Biochemist: The target is a putative PIN-family toxin from a bacterial toxin-antitoxin system, and the binder is an antibody Fv.

Target: MRVVFDTNILISAFLWQKRLKLIYQAIRQNQLTPCFTKETWDEFLRALAYPKFKKQILKIGIAPDEITRLITSRYYFIPLTPEISVIKDDPSDNNILSAALVTKSEFIISGDRHLLSLKKFVDIPILSPQQFLKRFKKSKTQK

Starting design: VH: QVQLQQSDAELVKPGASVKISCKASGYPFMLRFNHWVKQKPEQGLEWIGYIEPWDDDTKYNEKFKGKATLTADKSSSTAYMQLNSLTSEDSAVYFCKMGFTEYWGQGTTLTVSS VL: DIVMTQSQKFMSTSLGNRVSVTCKASQNVKPVLAWFQQKPGQSPKTLIYSASIRASGVPDRFTGSGSGTDFTLTINNVQSEDLAEYFCQQLGGGPTTFGGGTKLEIK

In silico complex, binder last:
């Protein structure tokens, strides 16, 4: 199942294993395929250096390249990005919507209220992690 | 592999109703949008609407409101389109499709003839 | 509604040639645009999505270009199996709409 993650949600799944443990496990088990373009991948790599993530990485003793190696062993990557301008003056959100479209992702998983208020983009539901996990668990019991 | 199997061609009289089925296999039916498209000879393609099986959310092209009714049966992984008050203008090939660009059914030919 | 115009209803070419099918939107569709091939008696098949991304299994002689309102499907080295009708579809605004189609004939 191909999905685009908000960068913060994806990093948090590796660093804070309470609510997001199921997302981490599903990626590790090849049940979820995180999808990227060049722009969203570069953002993900930059975000690993943010003070809030860097502090947690040091605290738990995980190497940032362990996170990136797991993701690159699982991910679906499109190196080209079409220009998409759906949300005025929000390049980060437009990059997420663009990545979902070009990778043919089935869901966008975000904690951002602005993205969540859209509810869907071109048949791609935009869900919180909790909303997504509800659908994901139910789909596993349906043949 | 993902497959969309549509019901057989139909020959019906004006004023009748018809229900076209689209059975999906090879993917989680409740997680994807189901679209319907009309094709008349030499007139190209018209989008009818979609249904999202997760919560039965529907959206219709204004031209087809009242003409078409979209439903989904999650237990059978089948989408349905009902066309009401049929006229000769409803004679066309109707396609179901999953998502915007990915998978098309084989089409169902509808002939409305007196 | 966004009107999609394919001004060339018919095109004729020879094997090995390059042809361009054009599609014009009545307003900016933010390159959320697809191209389909439909051979006689068959369902449409996706060639290009997001204006320029080839669908899986589509030969690289098919390319999509353009943005805003003007879009082009280019077929290089035309083959006999390319005899088909070609449609654009916008997904960038309002109800999704299709172009009227362009029939490609091969001499």
């Amino acid at each position: 199942m191909r999905v685009v993650f908000d960068t913060n949600i994806l990093i948090s799944a590796f660093l804070w294993q309470k609510r997001l443990k199921l997302i981490y496990q599903a990626i590790r088990q090849n049940q979820l395929t995180p999808c990227f373009t060049k722009e969203t991948w570069d953002e993900f790599l930059r975000a690993l250096a943010y003070p809030k993530f860097k502090k947690q990485i040091l605290k738990i003793g995980i190497a940032p390249d362990e996170i990136t190696r797991l993701i690159t062993s699982r991910y679906y990557f499109i190196p080209l990005t079409p220009e998409i301008s759906v949300i005025k003056d929000d390049p980060s959100d437009n990059n997420i919507l663009s990545a979902a479209l070009v990778t043919k992702s089935e869901f966008i998983i975000s904690g951002d209220r602005h993205l969540l208020s859209l509810k869907k983009f071109v048949d791609i539901p935009i869900l919180s992690p909790q909303q997504f996990l509800k659908r994901f668990k139910k789909s596993k019991t349906q043949k | 592999q993902v497959q969309l199997q549509q019901s057989d061609a139909e020959l019906v009289k004006p004023g009748a109703s018809v229900k076209i089925s689209c059975k999906a296999s090879g993917y989680p039916f409740m997680l994807r949008f189901n679209h319907w498209v009309k094709q008349k000879p030499e007139q190209g393609l018209e989008w009818i609407g979609y249904i999202e099986p997760w919560d039965d959310d529907t959206k219709y092209n204004e031209k087809f409101k009242g003409k078409a009714t979209l439903t989904a049966d999650k237990s059978s992984s089948t989408a349905y389109m009902q066309l009401n008050s049929l006229t000769s203008e409803d004679s066309a090939v109707y396609f179901c499709k999953m998502g915007f660009t990915e998978y098309w059914g084989q089409g169902t030919t509808l002939t409305v003839s007196s | 509604d966004i009107v999609m115009t394919q001004s060339q209803k018919f095109m004729s070419t020879s094997l090995g040639n390059r042809v361009s099918v054009t599609c014009k939107a009545s307003q900016n569709v933010k390159p959320v645009l697809a191209w389909f091939q439909q051979k006689p008696g068959q369902s449409p098949k996706t060639l290009i999505y997001s204006a320029s991304i080839r669908a899986s299994g589509v030969p690289d002689r098919f390319t999509g270009s353009g943005s805003g309102t003007d879009f082009t499907l280019t077929i290089n080295n035309v083959q006999s199996e390319d005899l088909a009708e070609y449609f654009c579809q916008q997904l960038g605004g309002g109800p999704t709409t299709f172009g009227g189609g362009t029939k490609l004939e091969i001499k």

Numbering runs sequentially along each chain. Where is the site?

Structural biologist: It spans helices, strands and loops, mainly around target residues 78–86, 101–107, 120–125 and 134–139. Residues marked VH or VL are the binder's; the rest are the target's. All structures and binding effects here are computed predictions, not measurements.

Biochemist: VH F33, in CDR-H1, rests against K120, D123 and P125. Tell me whether VH F33→R affects binding.

Structural biologist: It seems to: predicted binding weakens, and the mutant has no reliable pose. Arginine probably loses the ring's fit and brings positive charge near K120. We keep the starting design.

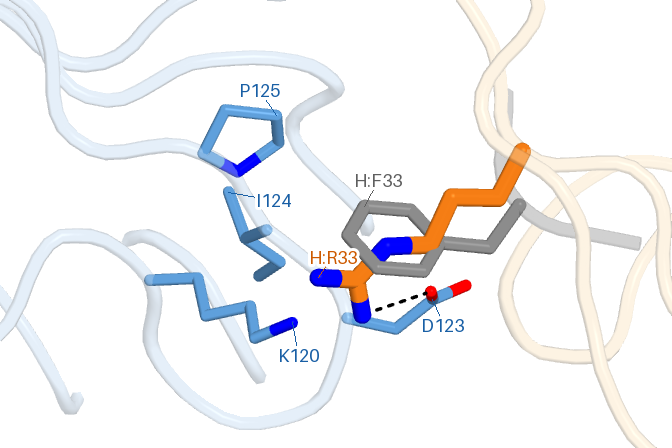
VH F33→R beside K120, D123 and P125, with the old side chain gray, the new one orange and target residues blue. These views use one predicted model apiece and draw its polar contacts as dashes; a bond that most other predictions lack is treated as absent in the text.

Biochemist: VH F100, in CDR-H3, lies against V122 and D123. True or false: VH F100→M is predicted to make a weaker binder.

Structural biologist: False, it is predicted to be stronger and becomes the current lead. VH M100 makes a backbone hydrogen bond with D123. Elsewhere, VH L31 gains contact with R135, while VH K74 loses its hydrogen bond to Q142. Flexible methionine may let the loop settle closer.

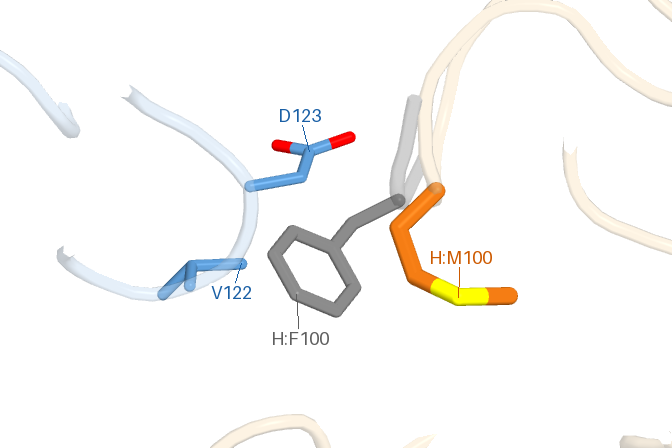
VH F100→M with V122 and D123.

Biochemist: VH W54, in CDR-H2, covers K134, R135 and K138. Would one expect poorer binding from VH W54→Q?

Structural biologist: Yes, far weaker binding is predicted, and the placement is uncertain. Tryptophan offers a broad aromatic face to these long, positive helix side chains, which glutamine probably cannot replace.

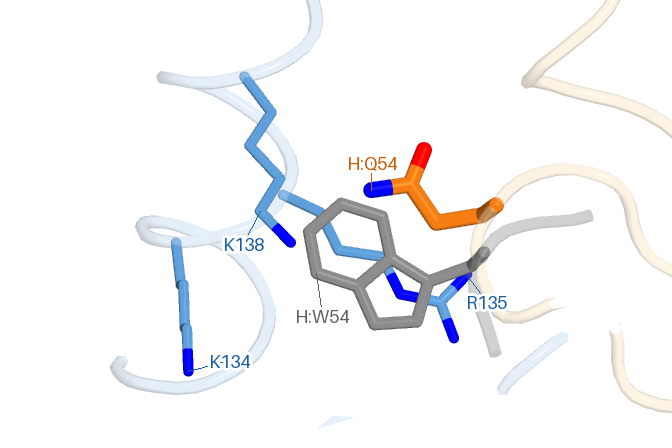
VH W54→Q with K134, R135 and K138.

Biochemist: VH R32, in CDR-H1, touches E106 and forms a salt bridge with it. Does VH R32→E weaken or strengthen the grip?

Structural biologist: It weakens the predicted grip greatly, leaving no dependable pose. Reversing the charge presumably turns attraction to E106 into repulsion.

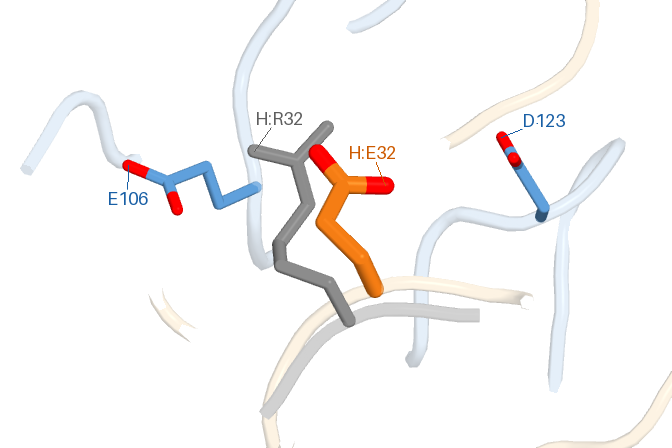
VH R32→E, laid onto the earlier design's pose, with E106 and D123.

Biochemist: VH E102, in CDR-H3, only grazes K104 in the current lead. Tell me whether VH E102→Q matters.

Structural biologist: It seems to: modelled binding falls sharply, with no settled pose. So light a contact doesn't explain that. The negative charge may count, since K104 is close and this glutamate pairs with R2 in the starting design.

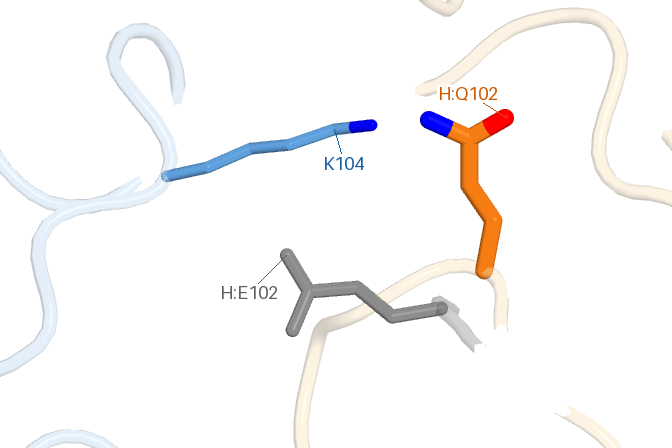
VH E102→Q beside K104.

Biochemist: Back to VH W54, against K134, R135 and K138. True or false: VH W54→H weakens predicted binding.

Structural biologist: True, it is predicted to be much weaker, and its position on the target is unclear. Histidine is aromatic but smaller and more polar. Together with the glutamine result, this suggests the helix needs tryptophan's large surface.

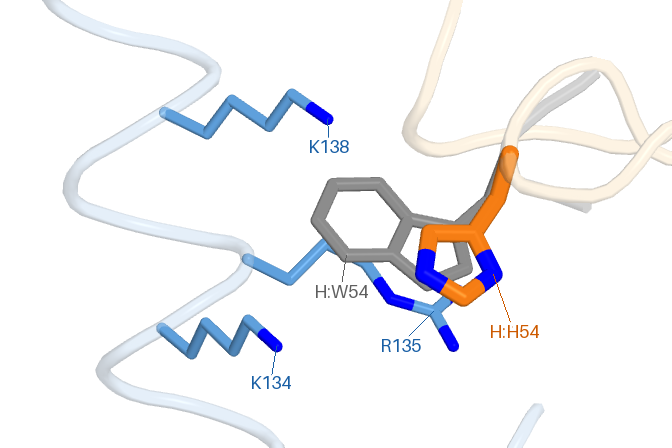
VH W54→H with K134, R135 and K138.

Biochemist: VH P28, in CDR-H1, brushes S139; VH R32 pairs with E106; and VL V32, in CDR-L1, touches L101. Would one expect VH P28→T, VH R32→F and VL V32→L together to bind less well?

Structural biologist: Yes, far weaker binding is predicted, without a trustworthy pose. Losing the salt bridge is a plausible cause, but this mutant cannot separate the substitutions.

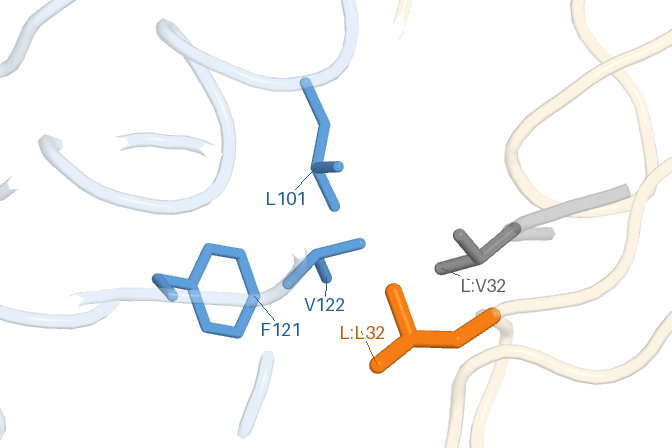
VL V32→L with L101, F121 and V122.

Biochemist: VH E102 grazes K104. Framework residue VL Y49 lies against V102 and K104 and hydrogen-bonds to the V102 backbone. VL S52, in CDR-L2, has no steady contact. What do VH E102→H, VL Y49→E and VL S52→V do to the grip?

Structural biologist: They weaken it in the prediction, and the pose is unresolved. Removing the tyrosine ring or the VH glutamate could be responsible. The current lead stands.

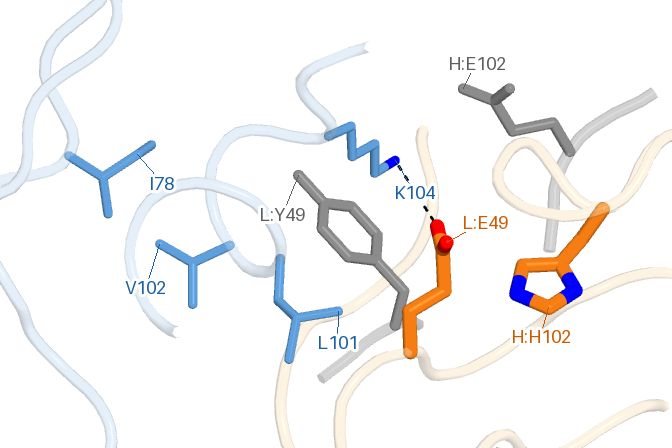
VL Y49→E and VH E102→H with I78, L101, V102 and K104.

Biochemist: VH P28 brushes S139, VH D57 in CDR-H2 forms a salt bridge with K120, and VL Y49 bonds to V102. Tell me whether VH P28→S, VH D57→M and VL Y49→W affect binding.

Structural biologist: They seem to: computed binding drops steeply, and no convincing pose emerges. Methionine cannot form the salt bridge and tryptophan lacks tyrosine's hydroxyl, so either could contribute.

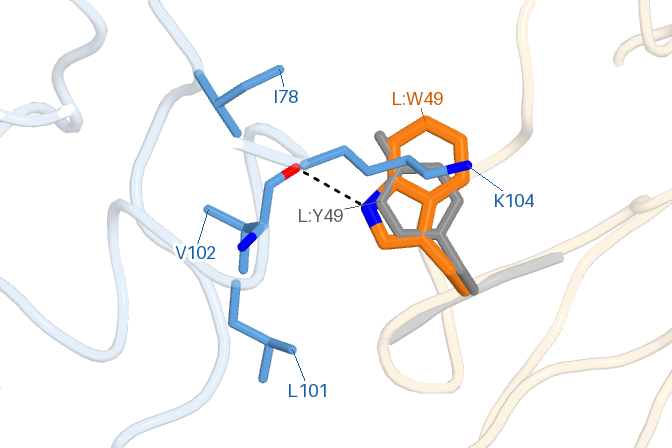
VL Y49→W with I78, L101, V102 and K104.

Biochemist: VH L31, in CDR-H1, nestles against F107, R135 and S139. In CDR-H2, VH Y50 skims K120 while VH D57 pairs with it. True or false: VH L31→I, VH Y50→D and VH D57→G are expected to make a weaker binder.

Structural biologist: True, a far weaker one by prediction, with uncertain placement. Isoleucine branches nearer the backbone and may fit poorly, and the new aspartate may not replace the lost one. No substitution can be singled out.

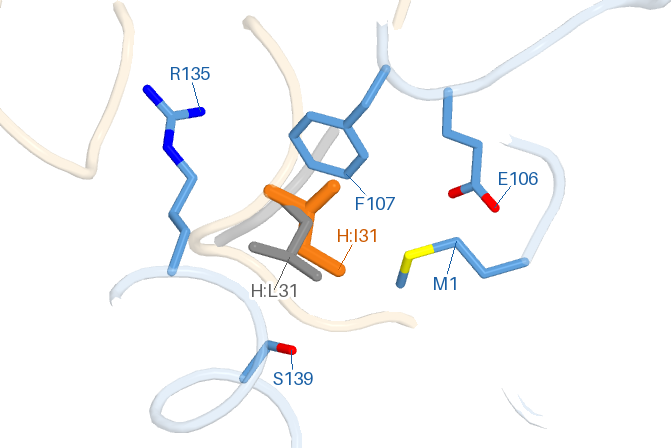
VH L31→I with E106, F107, R135 and S139.

Biochemist: VH P28 still only brushes S139. Would one expect poorer binding from VH P28→T alone?

Structural biologist: No, better binding is predicted, and this becomes the current lead. VH T28 sits more fully against S139, perhaps because replacing proline relaxes the loop. The earlier loss with this threonine therefore probably comes from the accompanying substitutions.

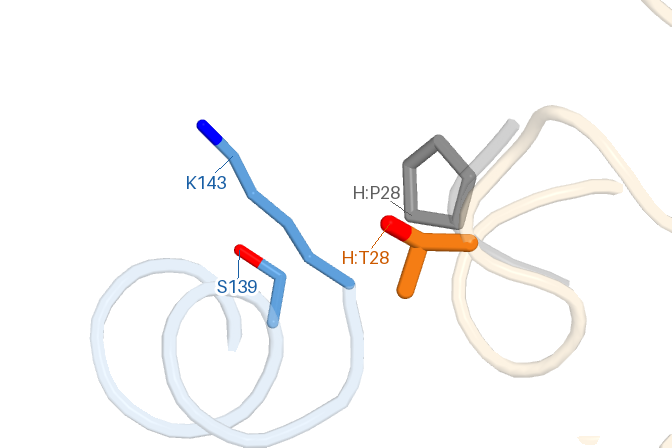
VH P28→T with S139 and K143.

Biochemist: In CDR-L2, VL I53 touches V102, while VL A55 has no steady contact; nor does VH N34 in CDR-H1. Do VH N34→M, VL I53→F and VL A55→D loosen or tighten the grip?

Structural biologist: They tighten the modelled grip, and all carry forward in the current lead. VL F53 reaches I78 and L80 as well as V102, and VL D55 forms a salt bridge with K104. VH M34 stays off the target. VH E102 loses contact with K104, and VL Y49 no longer rests on V102. Wider hydrophobic coverage and the new charge pair are both plausible reasons, though neither is isolated.

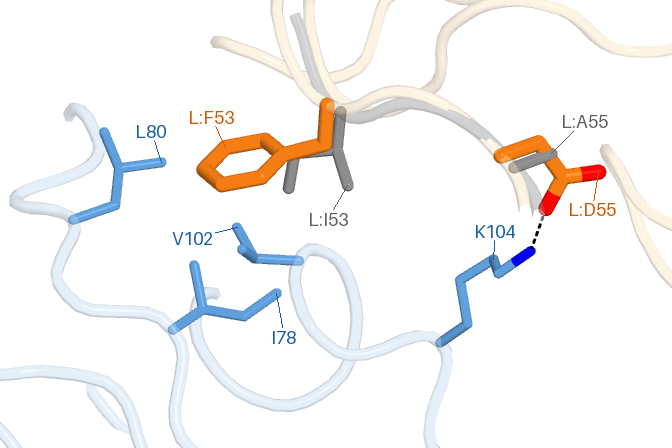
VL I53→F and VL A55→D with I78, L80, V102 and K104.

Biochemist: VH E52, in CDR-H2, forms salt bridges with K120 and R135, and VH D57 with K120. VL P31, in CDR-L1, touches P82. Tell me whether VH E52→N, VH D57→S and VL P31→V change binding.

Structural biologist: They seem to: predicted binding weakens greatly. VH N52 merely grazes R135, VH S57 has no steady contact, and VL V31 still meets P82. VL F53 loses L80, though VL Y49 and VH K74 regain hydrogen bonds. Stripping the acids from this basic patch is the likeliest cause.

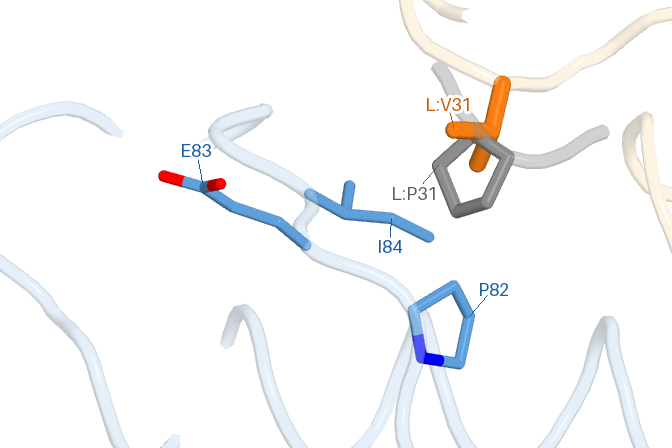
VL P31→V with P82, E83 and I84.

Biochemist: VH Y27, in CDR-H1, has no steady contact. VH F33 rests on K120, D123 and P125, and VL F53 on I78, L80 and V102. True or false: VH Y27→T, VH F33→W and VL F53→Y weaken modelled binding.

Structural biologist: True, and the predicted loss is large. VH T27 stays off the target, VH W33 loses P125, and VL Y53 trades L80 for P82. VH E52 and VH D57 lose their salt bridges to K120, which hydrogen-bonds to VH Y50 instead, and VH H35 no longer lies against D123. The bulkier tryptophan may disturb its neighbours, but that is not tested separately.

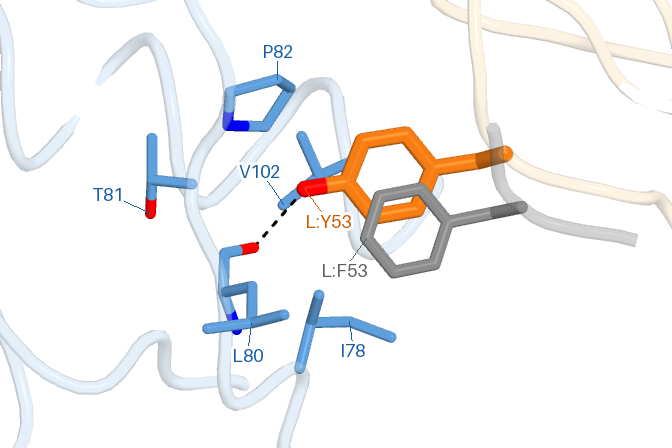
VL F53→Y with I78, L80, P82 and V102.

Biochemist: Given that VH Y27 makes no steady contact, would one expect VH Y27→S alone to bind less well?

Structural biologist: Yes, weaker binding is predicted. Serine also stays off the target, while VL V32 and VL Y49 actually gain contacts, so the interface doesn't explain the loss. The tyrosine may support the shape of CDR-H1, and we keep it.

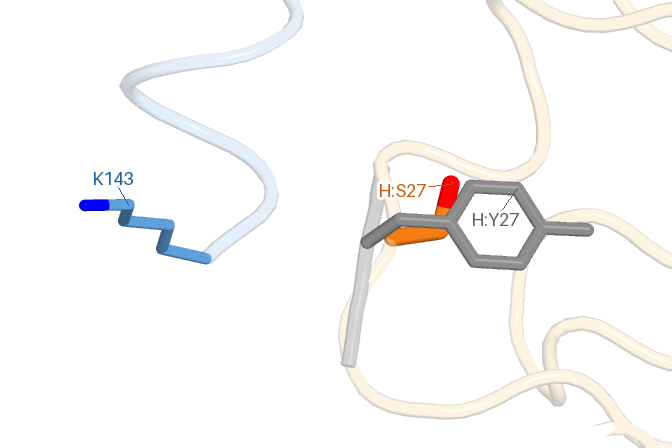
VH Y27→S with K143.

Biochemist: VH R32 retains its salt bridge to E106. Does VH R32→F on its own weaken or strengthen the grip?

Structural biologist: It greatly weakens the predicted grip, and the mutant cannot be placed reliably. A neutral ring and an acid both fare badly here, suggesting that E106 needs a positive partner. This substitution could also account for the earlier combined mutant containing it.

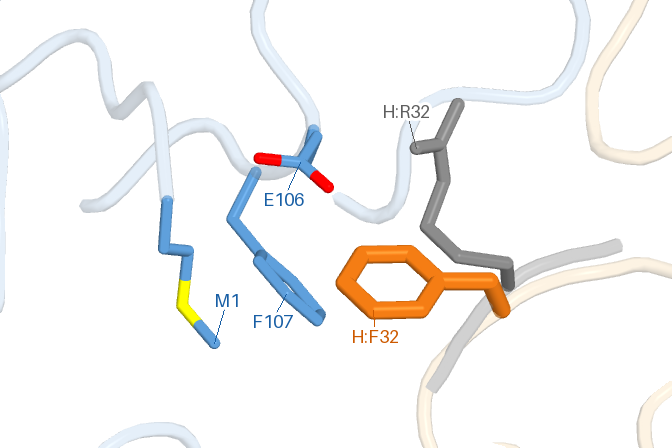
VH R32→F with M1, E106 and F107.

Biochemist: VL K30, in CDR-L1, skims S85. In CDR-L3, VL L91 grazes V122 and VL G94 has no steady contact. Tell me whether VL K30→Q, VL L91→F and VL G94→D affect binding.

Structural biologist: They seem to: predicted binding improves, making this the current lead. VL Q30 lies against I84 and S85 and hydrogen-bonds to the S85 backbone. VL F91 meets V122 more fully, while VL D94 stays off the target. VL P31 gains I84, and VL Y49 recovers its hold on V102. Closer fit at these loops probably helps, but the credit cannot be divided.

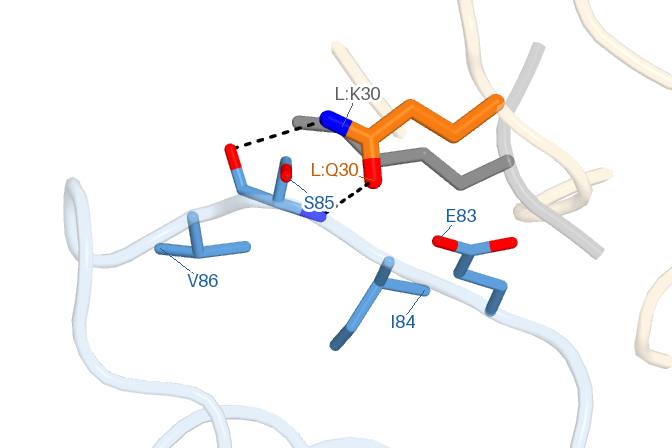
VL K30→Q with E83, I84, S85 and V86.

Biochemist: Which design is best overall?

Structural biologist: That one. It is predicted to bind far better than the starting design, with a confidently modelled interface. It carries VH P28→T, N34→M and F100→M, plus VL K30→Q, I53→F, A55→D, L91→F and G94→D.

Final design: VH: QVQLQQSDAELVKPGASVKISCKASGYTFMLRFMHWVKQKPEQGLEWIGYIEPWDDDTKYNEKFKGKATLTADKSSSTAYMQLNSLTSEDSAVYFCKMGMTEYWGQGTTLTVSS VL: DIVMTQSQKFMSTSLGNRVSVTCKASQNVQPVLAWFQQKPGQSPKTLIYSASFRDSGVPDRFTGSGSGTDFTLTINNVQSEDLAEYFCQQFGGDPTTFGGGTKLEIK

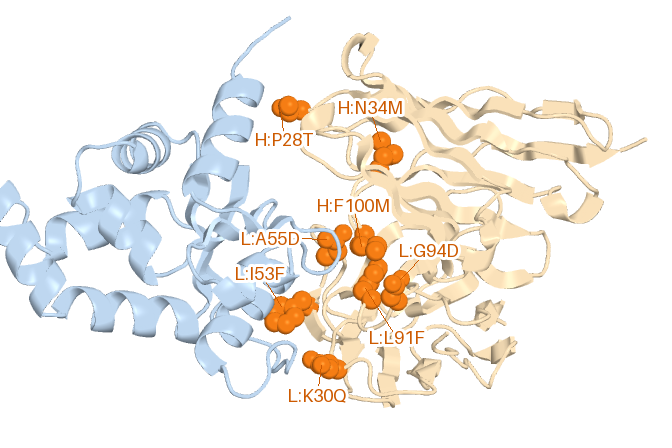
The final complex, with the target pale blue, the binder pale orange and side chains that differ from the start as orange spheres.

Biochemist: So what does this target want from a binder?

Structural biologist: The predictions favor matched charges: VH R32 against E106, VH E52 and VH D57 at the K120 and R135 patch, and probably VL D55 against K104. They favor a large aromatic at VH W54 for the basic helix, phenylalanine at VH F33 over P125, flexible VH M100 beside D123 and small, polar VH T28 at S139. VH L31 against F107 and VH H35 bonded to D123 persist from the start.

With support only from combined substitutions, they also favor VL F53 over I78, L80 and V102, VL F91 on V122, and VL Q30 and VL Y49 bonding to the target's backbone.

They argue against shrinking VH W54, removing the charge of VH R32, putting arginine at VH F33 or stripping the acids from CDR-H2. They also caution against treating sparse contact as freedom to substitute, since changing VH Y27 or VH E102 alone costs predicted binding.